# Fitting an antibody to the helical face of ParA

The surface this antibody covered on the gammaproteobacterial chromosome partitioning protein ParA was mostly helical, running from glutamates and asparagines through a small hydrophobic patch to an acidic loop.

Target sequence: MPEQQLRAQLEALQQTLDDPEFDLSAEERRSLEELANNLEARLLVSEANEESVADPSLADGINLLVEDFAERYPTLSATLRNVVQTLSNMGI

Starting antibody Fv: VH: QVQLVQSGAEVKKPGASVKVSCKAFGYIEYFHPVHWVRQAPGQGLEWVGWIFLEYGLAHYAQKFQGRVTMTRDTSISTAYMELSRLRSDDTAVYYCARPGEGPSALGIWGQGTMVTVSS VL: DIQMTQSPSSVSASVGDRVTIACRASESIRRKLNWYQQRPGKAPQLLIYAADTLESGVPSRFSGSGSGTDFTLTINSLQPEDFATYYCQQGRLLLLTFGGGTKLEIK

Here is the predicted structure of the unmutated complex.
Amino acid sequence: MPEQQLRAQLEALQQTLDDPEFDLSAEERRSLEELANNLEARLLVSEANEESVADPSLADGINLLVEDFAERYPTLSATLRNVVQTLSNMGI
Amino acid sequence: QVQLVQSGAEVKKPGASVKVSCKAFGYIEYFHPVHWVRQAPGQGLEWVGWIFLEYGLAHYAQKFQGRVTMTRDTSISTAYMELSRLRSDDTAVYYCARPGEGPSALGIWGQGTMVTVSS
Amino acid sequence: DIQMTQSPSSVSASVGDRVTIACRASESIRRKLNWYQQRPGKAPQLLIYAADTLESGVPSRFSGSGSGTDFTLTINSLQPEDFATYYCQQGRLLLLTFGGGTKLEIK
Repeated sequence: MPEQQLRAQLEALQQTLDDPEFDLSAEERRSLEELANNLEARLLVSEANEESVADPSLADGINLLVEDFAERYPTLSATLRNVVQTLSNMGI
Repeated sequence: QVQLVQSGAEVKKPGASVKVSCKAFGYIEYFHPVHWVRQAPGQGLEWVGWIFLEYGLAHYAQKFQGRVTMTRDTSISTAYMELSRLRSDDTAVYYCARPGEGPSALGIWGQGTMVTVSS
Repeated sequence: DIQMTQSPSSVSASVGDRVTIACRASESIRRKLNWYQQRPGKAPQLLIYAADTLESGVPSRFSGSGSGTDFTLTINSLQPEDFATYYCQQGRLLLLTFGGGTKLEIK
């Protein structure tokens, strides 16, 4: 159930954004917030069976964040990698 | 300071359509959607839907599915809401609004656009 | 859809009074509850976001509390400008739902 998987990944991402123990720069926080908003929007469109516009740059942007967090926050990086795979499975 | 300015009041007949515009001025953060919220005279607030200007994705409250279309023109930082097959109970003030500091909290509101639907 | 039940629908109070307004969600919204003030003829204005965080410029006599399903807005020492209608709103998953509103009237 790729929508369920994406929902769980989105919840994990939002928990990271709410956790004060994560030392995120203002730019890093903004990038993750933008991603969370985009994922939530696409999840809602998919669950409603509405027409979605593919964004090929989305996966590329997420993969840059995977690399950026790989050493500092490996669990966050793994969540982001799983998001890329789930989006692919949804045909996004 | 971000400011939202809406198009002027509209008077329409039942069965017509209306298209309301919402132009953003000032520093603009495109990772937040523009929401549309309406308020019938003497009534509460009712969410209509949202559109992301950058992504072009839109989502509508179930009540408005099939009658509302949200579009945008990113070159002029403007969102549009079009409501078709108007009925008298569509008479309301239509607001555009967007998040400010709190995500999903509508910190920035347009001035509202009165849409009156009457014979 | 998450339904928001707001109570009371109206309240009469005097300047200097303390007023409490309740909002209940039909399922957990964690802390994604926002409060708005609307004066007659004006657009709503955000007061509180994330259940208890004051928007910039909002007087400290306003406070919010709660998490999960039960939330409260409290106004301490009412001022003349506080007589307005108040709305709660949940923003979980970009699916916004407003409470029915509470009209705060001068006694």

Antibody residues carry the prefix H: for the heavy chain or L: for the light, numbered sequentially along each chain; unprefixed residues belong to ParA. Each candidate was made from the best design so far, the incumbent, and compared with it. All structures and binding effects here were computed, not measured.

## 1. L:Leu94 to Tyr

In CDR-L3, L:Leu94 lay against Glu40 and hydrogen-bonded to it through the backbone. The tyrosine variant was predicted to bind far less tightly than the incumbent. No reliable pose emerged, perhaps because the rigid, polar ring fitted poorly against the helix.

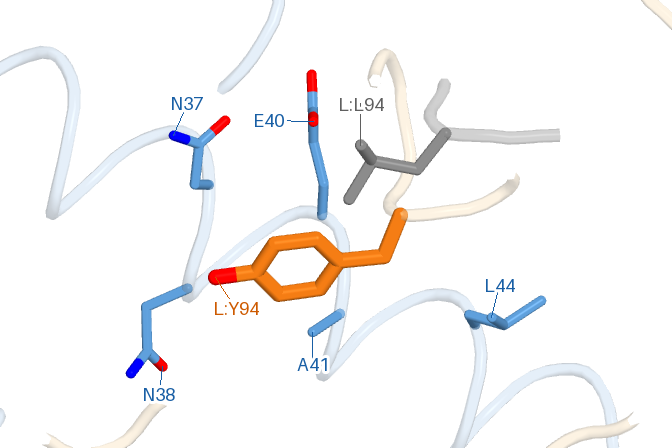
L:Leu94 (gray) to Tyr (orange), with ParA's Asn37, Asn38, Glu40, Ala41 and Leu44 in blue. Only one of the repeated predictions is pictured each time, with dashes for its possible hydrogen bonds; the text follows the consensus of the predictions, so the two can differ.

## 2. H:Phe52 to Tyr

This mutation added a hydroxyl to a CDR-H2 ring resting on Asn37 and Ala41. It greatly helped predicted binding, and the candidate became the incumbent.

Tyrosine kept only Ala41, but the pose shifted: H:His32 gained hydrogen bonds to Arg30 and Glu34, while contacts with Asn38 and Glu50 disappeared elsewhere. The benefit probably came from that repositioning.

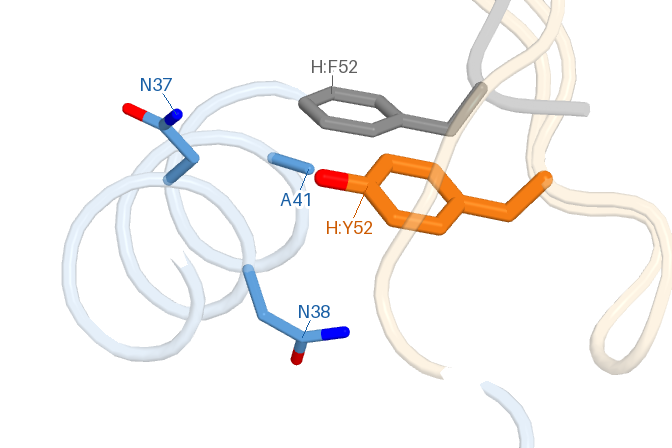
H:Phe52 to Tyr, with Asn37, Asn38 and Ala41.

## 3. H:Gly100 to Arg and H:Ser104 to Met

In CDR-H3, the H:Gly100 backbone hydrogen-bonded to Arg30, and H:Ser104 to Glu33 and Asn37. Once both were replaced, modelled binding was far looser. Neither newcomer held a steady contact, and H:His32 lost its bonds, suggesting that the loop needed a small residue at one or both positions.

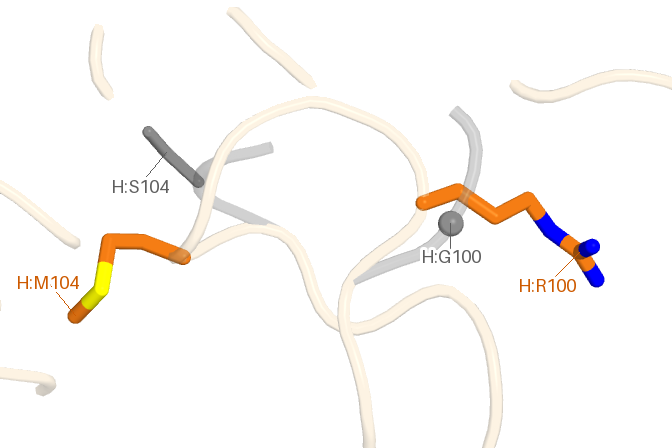
H:Gly100 to Arg and H:Ser104 to Met, with the old binder laid onto the new pose.

## 4. L:Leu94 to His

In the incumbent, L:Leu94 nestled against Asn37, Glu40 and Ala41. The histidine variant was expected to bind far less tightly. Like tyrosine, it gave no trustworthy pose, again hinting that polar rings suited this spot poorly.

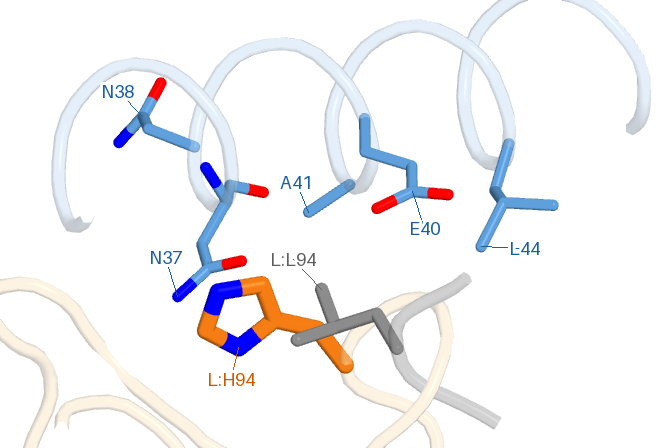
L:Leu94 to His, with Asn37, Asn38, Glu40, Ala41 and Leu44.

## 5. H:His32 to Lys and H:Tyr52 to Thr

Consider H:His32 in CDR-H1, which bonded to Arg30 and Glu34, and H:Tyr52, which covered Ala41. Replacing both badly hurt predicted binding and left the pose uncertain. Lysine may have repelled Arg30, or threonine may have been too short to stand in for the ring.

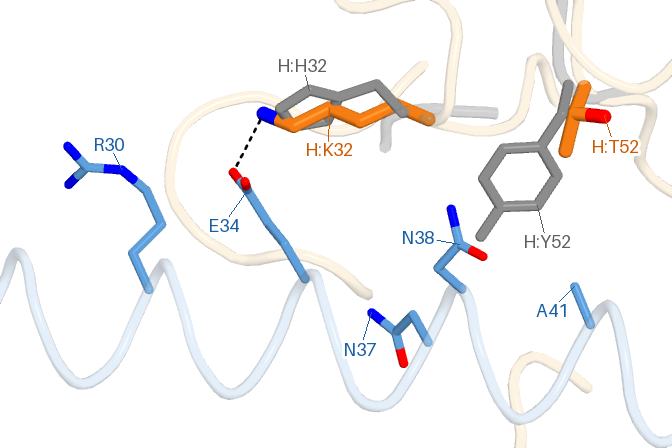
H:His32 to Lys and H:Tyr52 to Thr, with Arg30, Glu34, Asn37, Asn38 and Ala41.

## 6. H:Gly100 to Arg and H:Ser104 to Tyr

The glycine and serine tied CDR-H3 to Arg30, Glu33 and Asn37. With arginine and tyrosine in their places, the antibody was predicted to bind far more loosely. It could not be placed with confidence; crowding against the helix was one plausible cause.

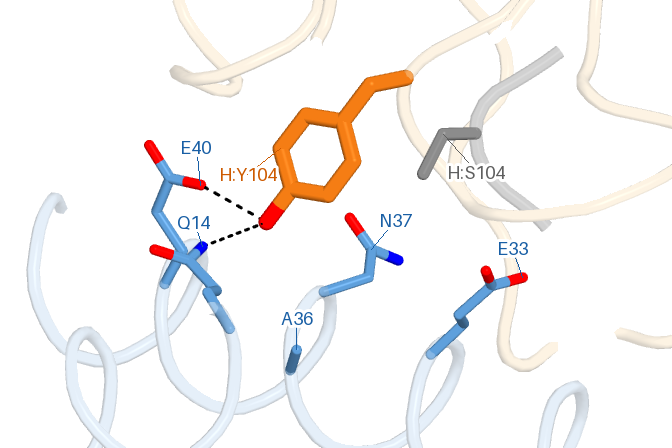
H:Ser104 to Tyr, with Gln14, Glu33, Ala36, Asn37 and Glu40.

## 7. H:Tyr52 to Leu and H:Pro103 to Asp

H:Tyr52 rested on Ala41, while H:Pro103 in CDR-H3 lay across Arg30, Glu33 and Glu34, its backbone bonded to Asn37. This variant was computed to bind far less tightly. Leucine only grazed Ala41, and aspartate hardly reached Glu33. Both lost packing, and the acid was probably unwelcome among glutamates.

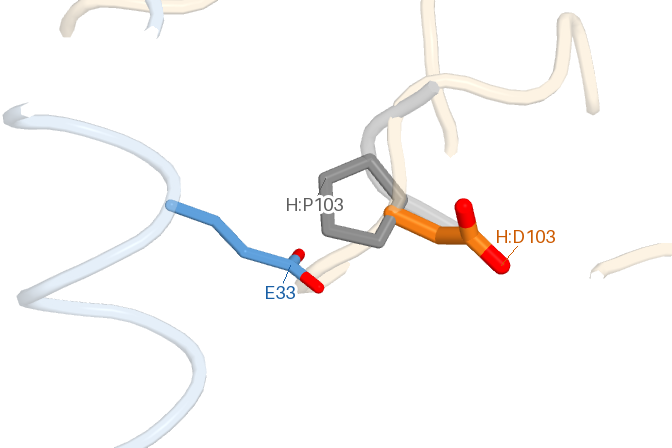
H:Pro103 to Asp beside Glu33, with the old binder laid onto the new pose.

## 8. H:Tyr30 to Phe

Next came removing the hydroxyl from H:Tyr30, a CDR-H1 residue that just brushed Glu34. Predicted binding hardly changed, so tyrosine stayed. Phenylalanine leaned more fully on Glu34, but a nonpolar ring against an acid apparently added little.

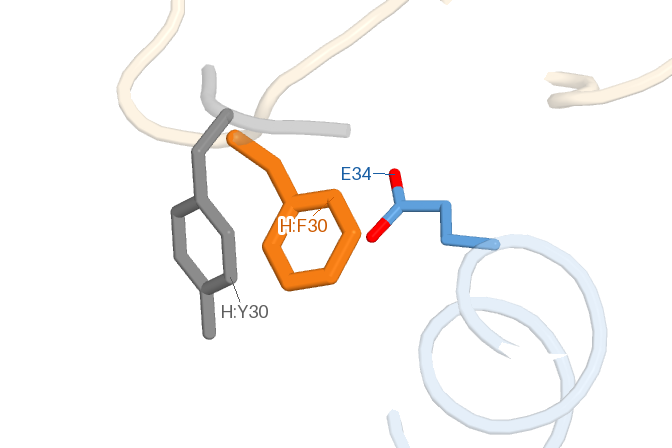
H:Tyr30 to Phe, beside Glu34.

## 9. H:Gly100 to Asp and H:Ser104 to Tyr

H:Gly100 bonded to Arg30, and H:Ser104 to Glu33 and Asn37. Once these mutations were in, modelled binding was far weaker. Aspartate found no lasting partner, tyrosine pressed on Asn37 without serine's hydrogen bonds, and H:Pro103 lost its own bond to Asn37. Larger residues seemed to unseat the loop.

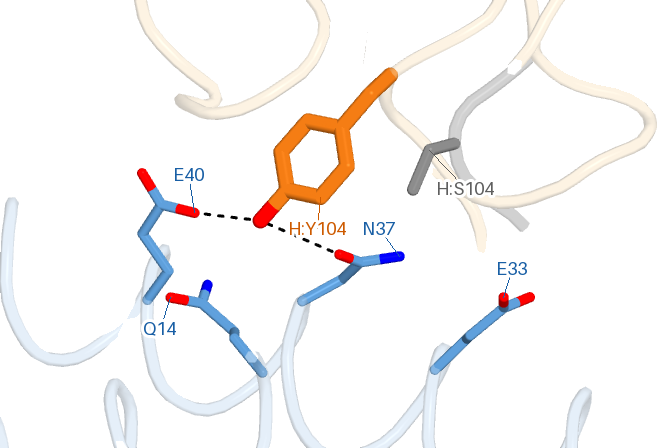
H:Ser104 to Tyr, with Gln14, Glu33, Asn37 and Glu40.

## 10. H:Tyr55 to Asn

H:Tyr55 in CDR-H2 touched and hydrogen-bonded to Asp55 in ParA's loop. The asparagine variant was predicted to bind more tightly and became the incumbent.

Asparagine kept the hydrogen bond and, along with H:Leu57, met Val53, while H:Tyr52 reached Asn38. The smaller amide probably let CDR-H2 settle closer, outweighing a lost salt bridge between L:Arg30 and Glu11.

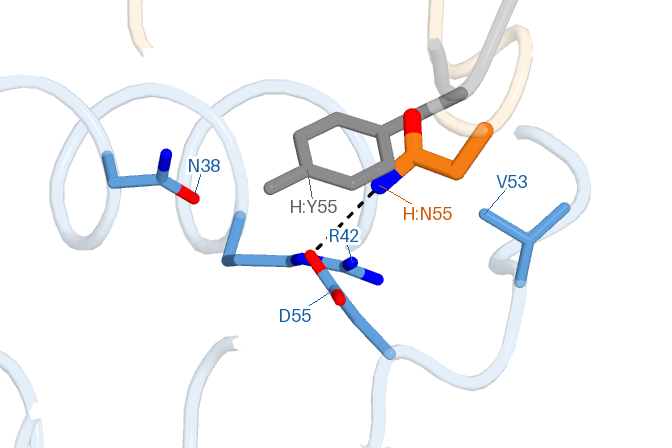
H:Tyr55 to Asn, with Asn38, Arg42, Val53 and Asp55.

## 11. H:Pro103 to Lys and L:Leu95 to Asp

Here charges replaced H:Pro103, which sat on Arg30, Glu33 and Glu34, and L:Leu95, which met Leu44 from CDR-L3. The pair severely hurt predicted binding. Lysine made no stable contact despite the nearby acids, and aspartate only skimmed Leu44. Charge seemed a poor substitute for nonpolar fit.

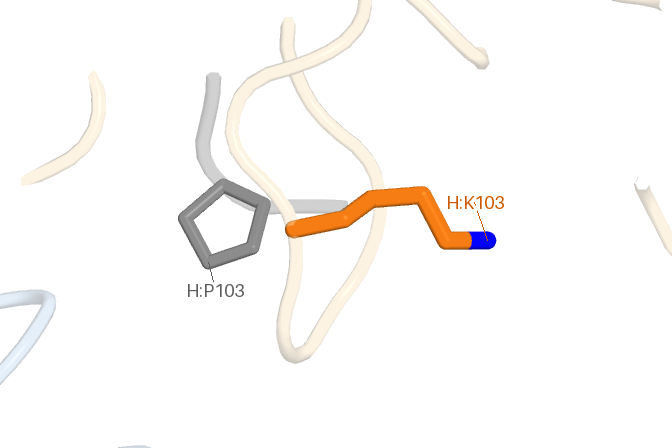
H:Pro103 to Lys, with the old binder laid onto the new pose.

## 12. L:Arg30 to Tyr

L:Arg30 in CDR-L1 formed a salt bridge with Asp18. With tyrosine there, the antibody was expected to bind more loosely. The ring touched Gln14, Gln15 and Asp18 and hydrogen-bonded to Glu11, but this apparently could not repay the loss of the bridge and of CDR-H2 contacts with Val53 and Asp55.

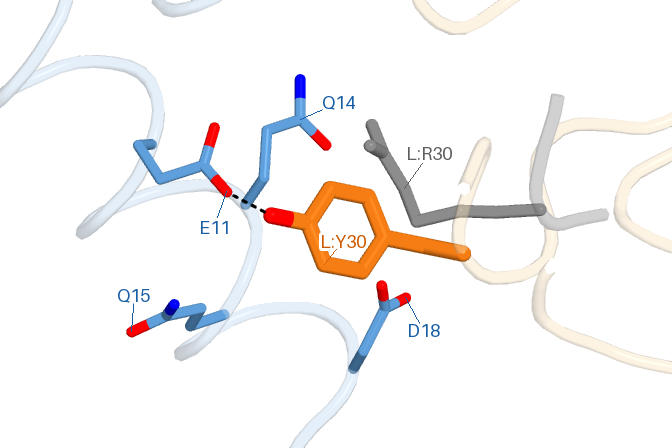
L:Arg30 to Tyr, with Glu11, Gln14, Gln15 and Asp18.

## 13. H:Phe31 to Tyr and H:Pro103 to Tyr

H:Phe31 in CDR-H1 lightly touched Glu34 and Asn38; H:Pro103 engaged Arg30, Glu33, Glu34 and Asn37. The double tyrosine variant was predicted to bind far less tightly. H:Tyr31 settled on Glu34, but H:Tyr103 only grazed Glu33, making the loss of proline the likelier cause.

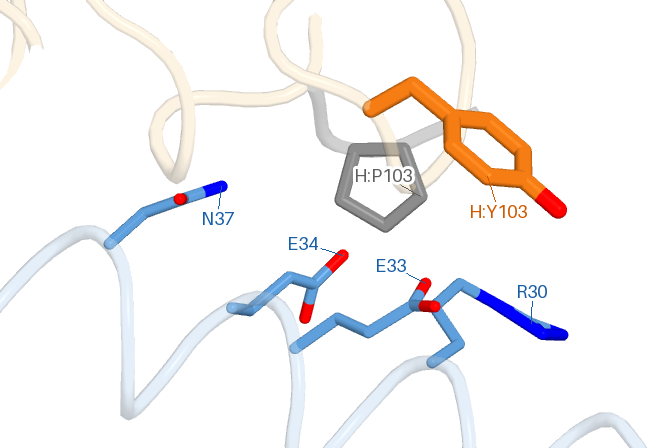
H:Pro103 to Tyr, with Arg30, Glu33, Glu34 and Asn37.

## 14. H:His32 to Asp and L:Leu94 to Met

Take H:His32, now hydrogen-bonded only to Glu34, and L:Leu94, lying on Asn37, Glu40 and Ala41. Mutating them helped predicted binding, and both changes passed into the incumbent.

Aspartate formed a salt bridge with Arg30 despite sitting near the like-charged Glu34, to which the H:Phe31 backbone gained a bond. Flexible methionine preserved the Asn37 and Glu40 contacts. The bridge may have contributed, but neither mutation was tried alone.

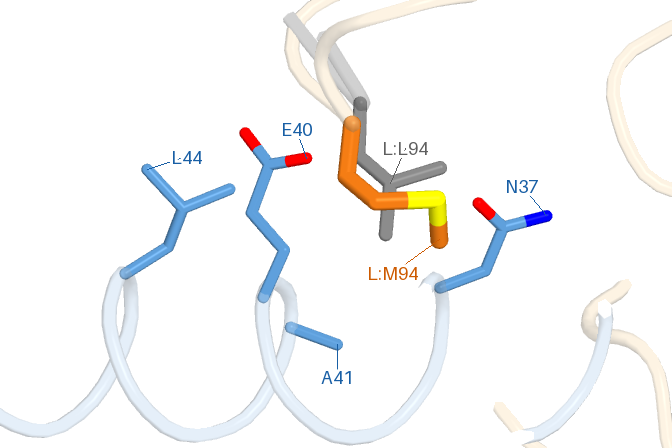
L:Leu94 to Met, with Asn37, Glu40, Ala41 and Leu44.

## 15. H:Pro99 to Trp

H:Pro99 in CDR-H3 made only glancing contact with Arg30. Once tryptophan replaced it, modelled binding loosened. The indole spread over Glu33, Glu34 and Asn37, but H:Asp32 and H:Pro103 lost their hold on Arg30. The new packing probably displaced more valuable contacts.

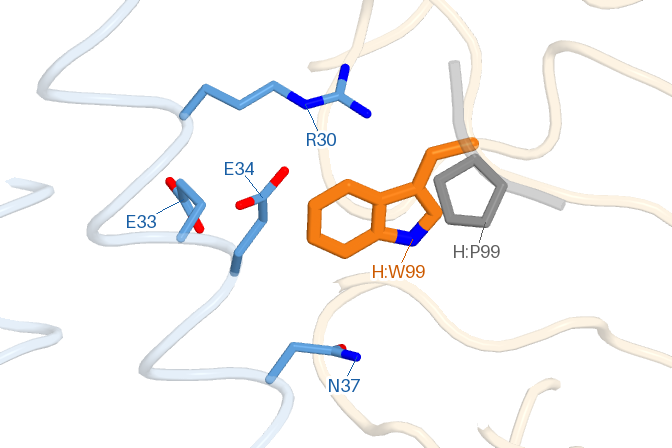
H:Pro99 to Trp, with Arg30, Glu33, Glu34 and Asn37.

## 16. H:Tyr30 to Arg and H:Phe31 to Leu

H:Tyr30 now leaned on ParA's Arg30, and the H:Phe31 backbone bonded to Glu34. This variant was expected to bind about as well as the incumbent, which stayed.

Arginine formed salt bridges with Glu27 and Glu34, and leucine added contacts with Asn38 and Ser57. Repulsion from ParA's Arg30 and lost hydrogen bonds to Glu40 and Glu50 may have cancelled those gains.

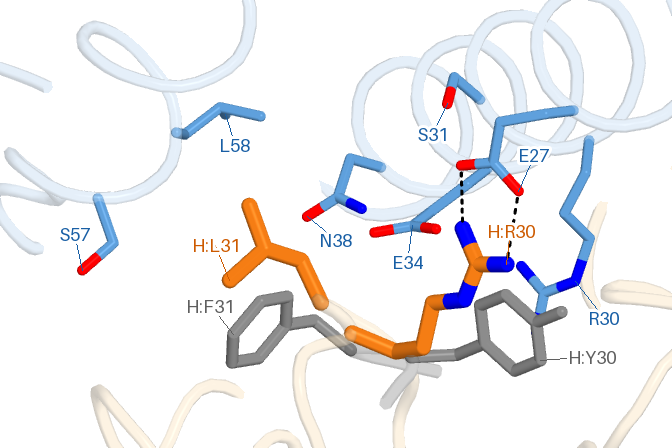
H:Tyr30 to Arg and H:Phe31 to Leu, with neighbours including Glu27, Arg30, Glu34, Asn38 and Ser57.

## 17. H:Gly102 to Asp and L:Met94 to Phe

This pair changed H:Gly102, a CDR-H3 residue that scarcely reached Arg30, and L:Met94, which rested on Asn37 and Glu40. It hurt predicted binding. Phenylalanine still fitted against Asn37, Glu40 and Ala41, but aspartate landed near Glu33, which lost its bond to H:Ser104. Repulsion was plausible, though the ring could have contributed.

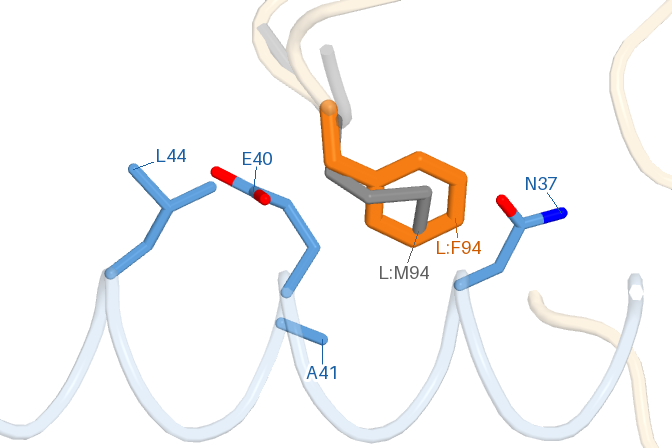
L:Met94 to Phe, with Asn37, Glu40, Ala41 and Leu44.

## What ParA wants from a binder

Candidate 14 was best overall, with far better predicted binding than the start. It carried H:His32 to Asp, H:Phe52 to Tyr, H:Tyr55 to Asn and L:Leu94 to Met.

Final sequence: VH: QVQLVQSGAEVKKPGASVKVSCKAFGYIEYFDPVHWVRQAPGQGLEWVGWIYLENGLAHYAQKFQGRVTMTRDTSISTAYMELSRLRSDDTAVYYCARPGEGPSALGIWGQGTMVTVSS VL: DIQMTQSPSSVSASVGDRVTIACRASESIRRKLNWYQQRPGKAPQLLIYAADTLESGVPSRFSGSGSGTDFTLTINSLQPEDFATYYCQQGRLMLLTFGGGTKLEIK

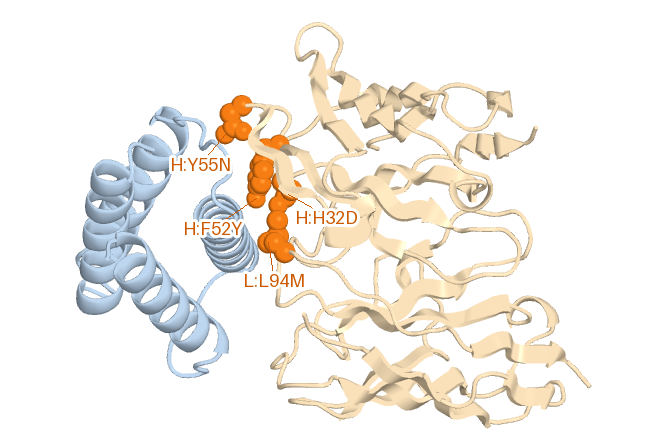
The final complex, with ParA pale blue, the antibody pale orange and side chains that differ from the start as orange spheres.

Along the helix from Arg30 to Asn37, the predictions favored a compact CDR-H3, with H:Gly100 and H:Ser104 supplying hydrogen bonds and H:Pro103 close packing. Beside it, they favored charges with a specific partner: H:Asp32 for Arg30, and L:Arg30 for Asp18.

Farther along, the preferred design placed the aromatic H:Trp50 and H:Tyr52 on Ala41, a nonpolar methionine at L:94 (where leucine also fitted) against Asn37 and Glu40, and L:Leu95 on Leu44. At ParA's loop, it paired the small, polar H:Asn55 with Asp55, and H:Leu57 with Val53.

The predictions argued against polar rings at L:94 and against adding bulk or charge to CDR-H3, although most mutations in that loop came in pairs. They also favored preserving existing salt bridges and hydrogen bonds over simply covering more surface with a larger side chain.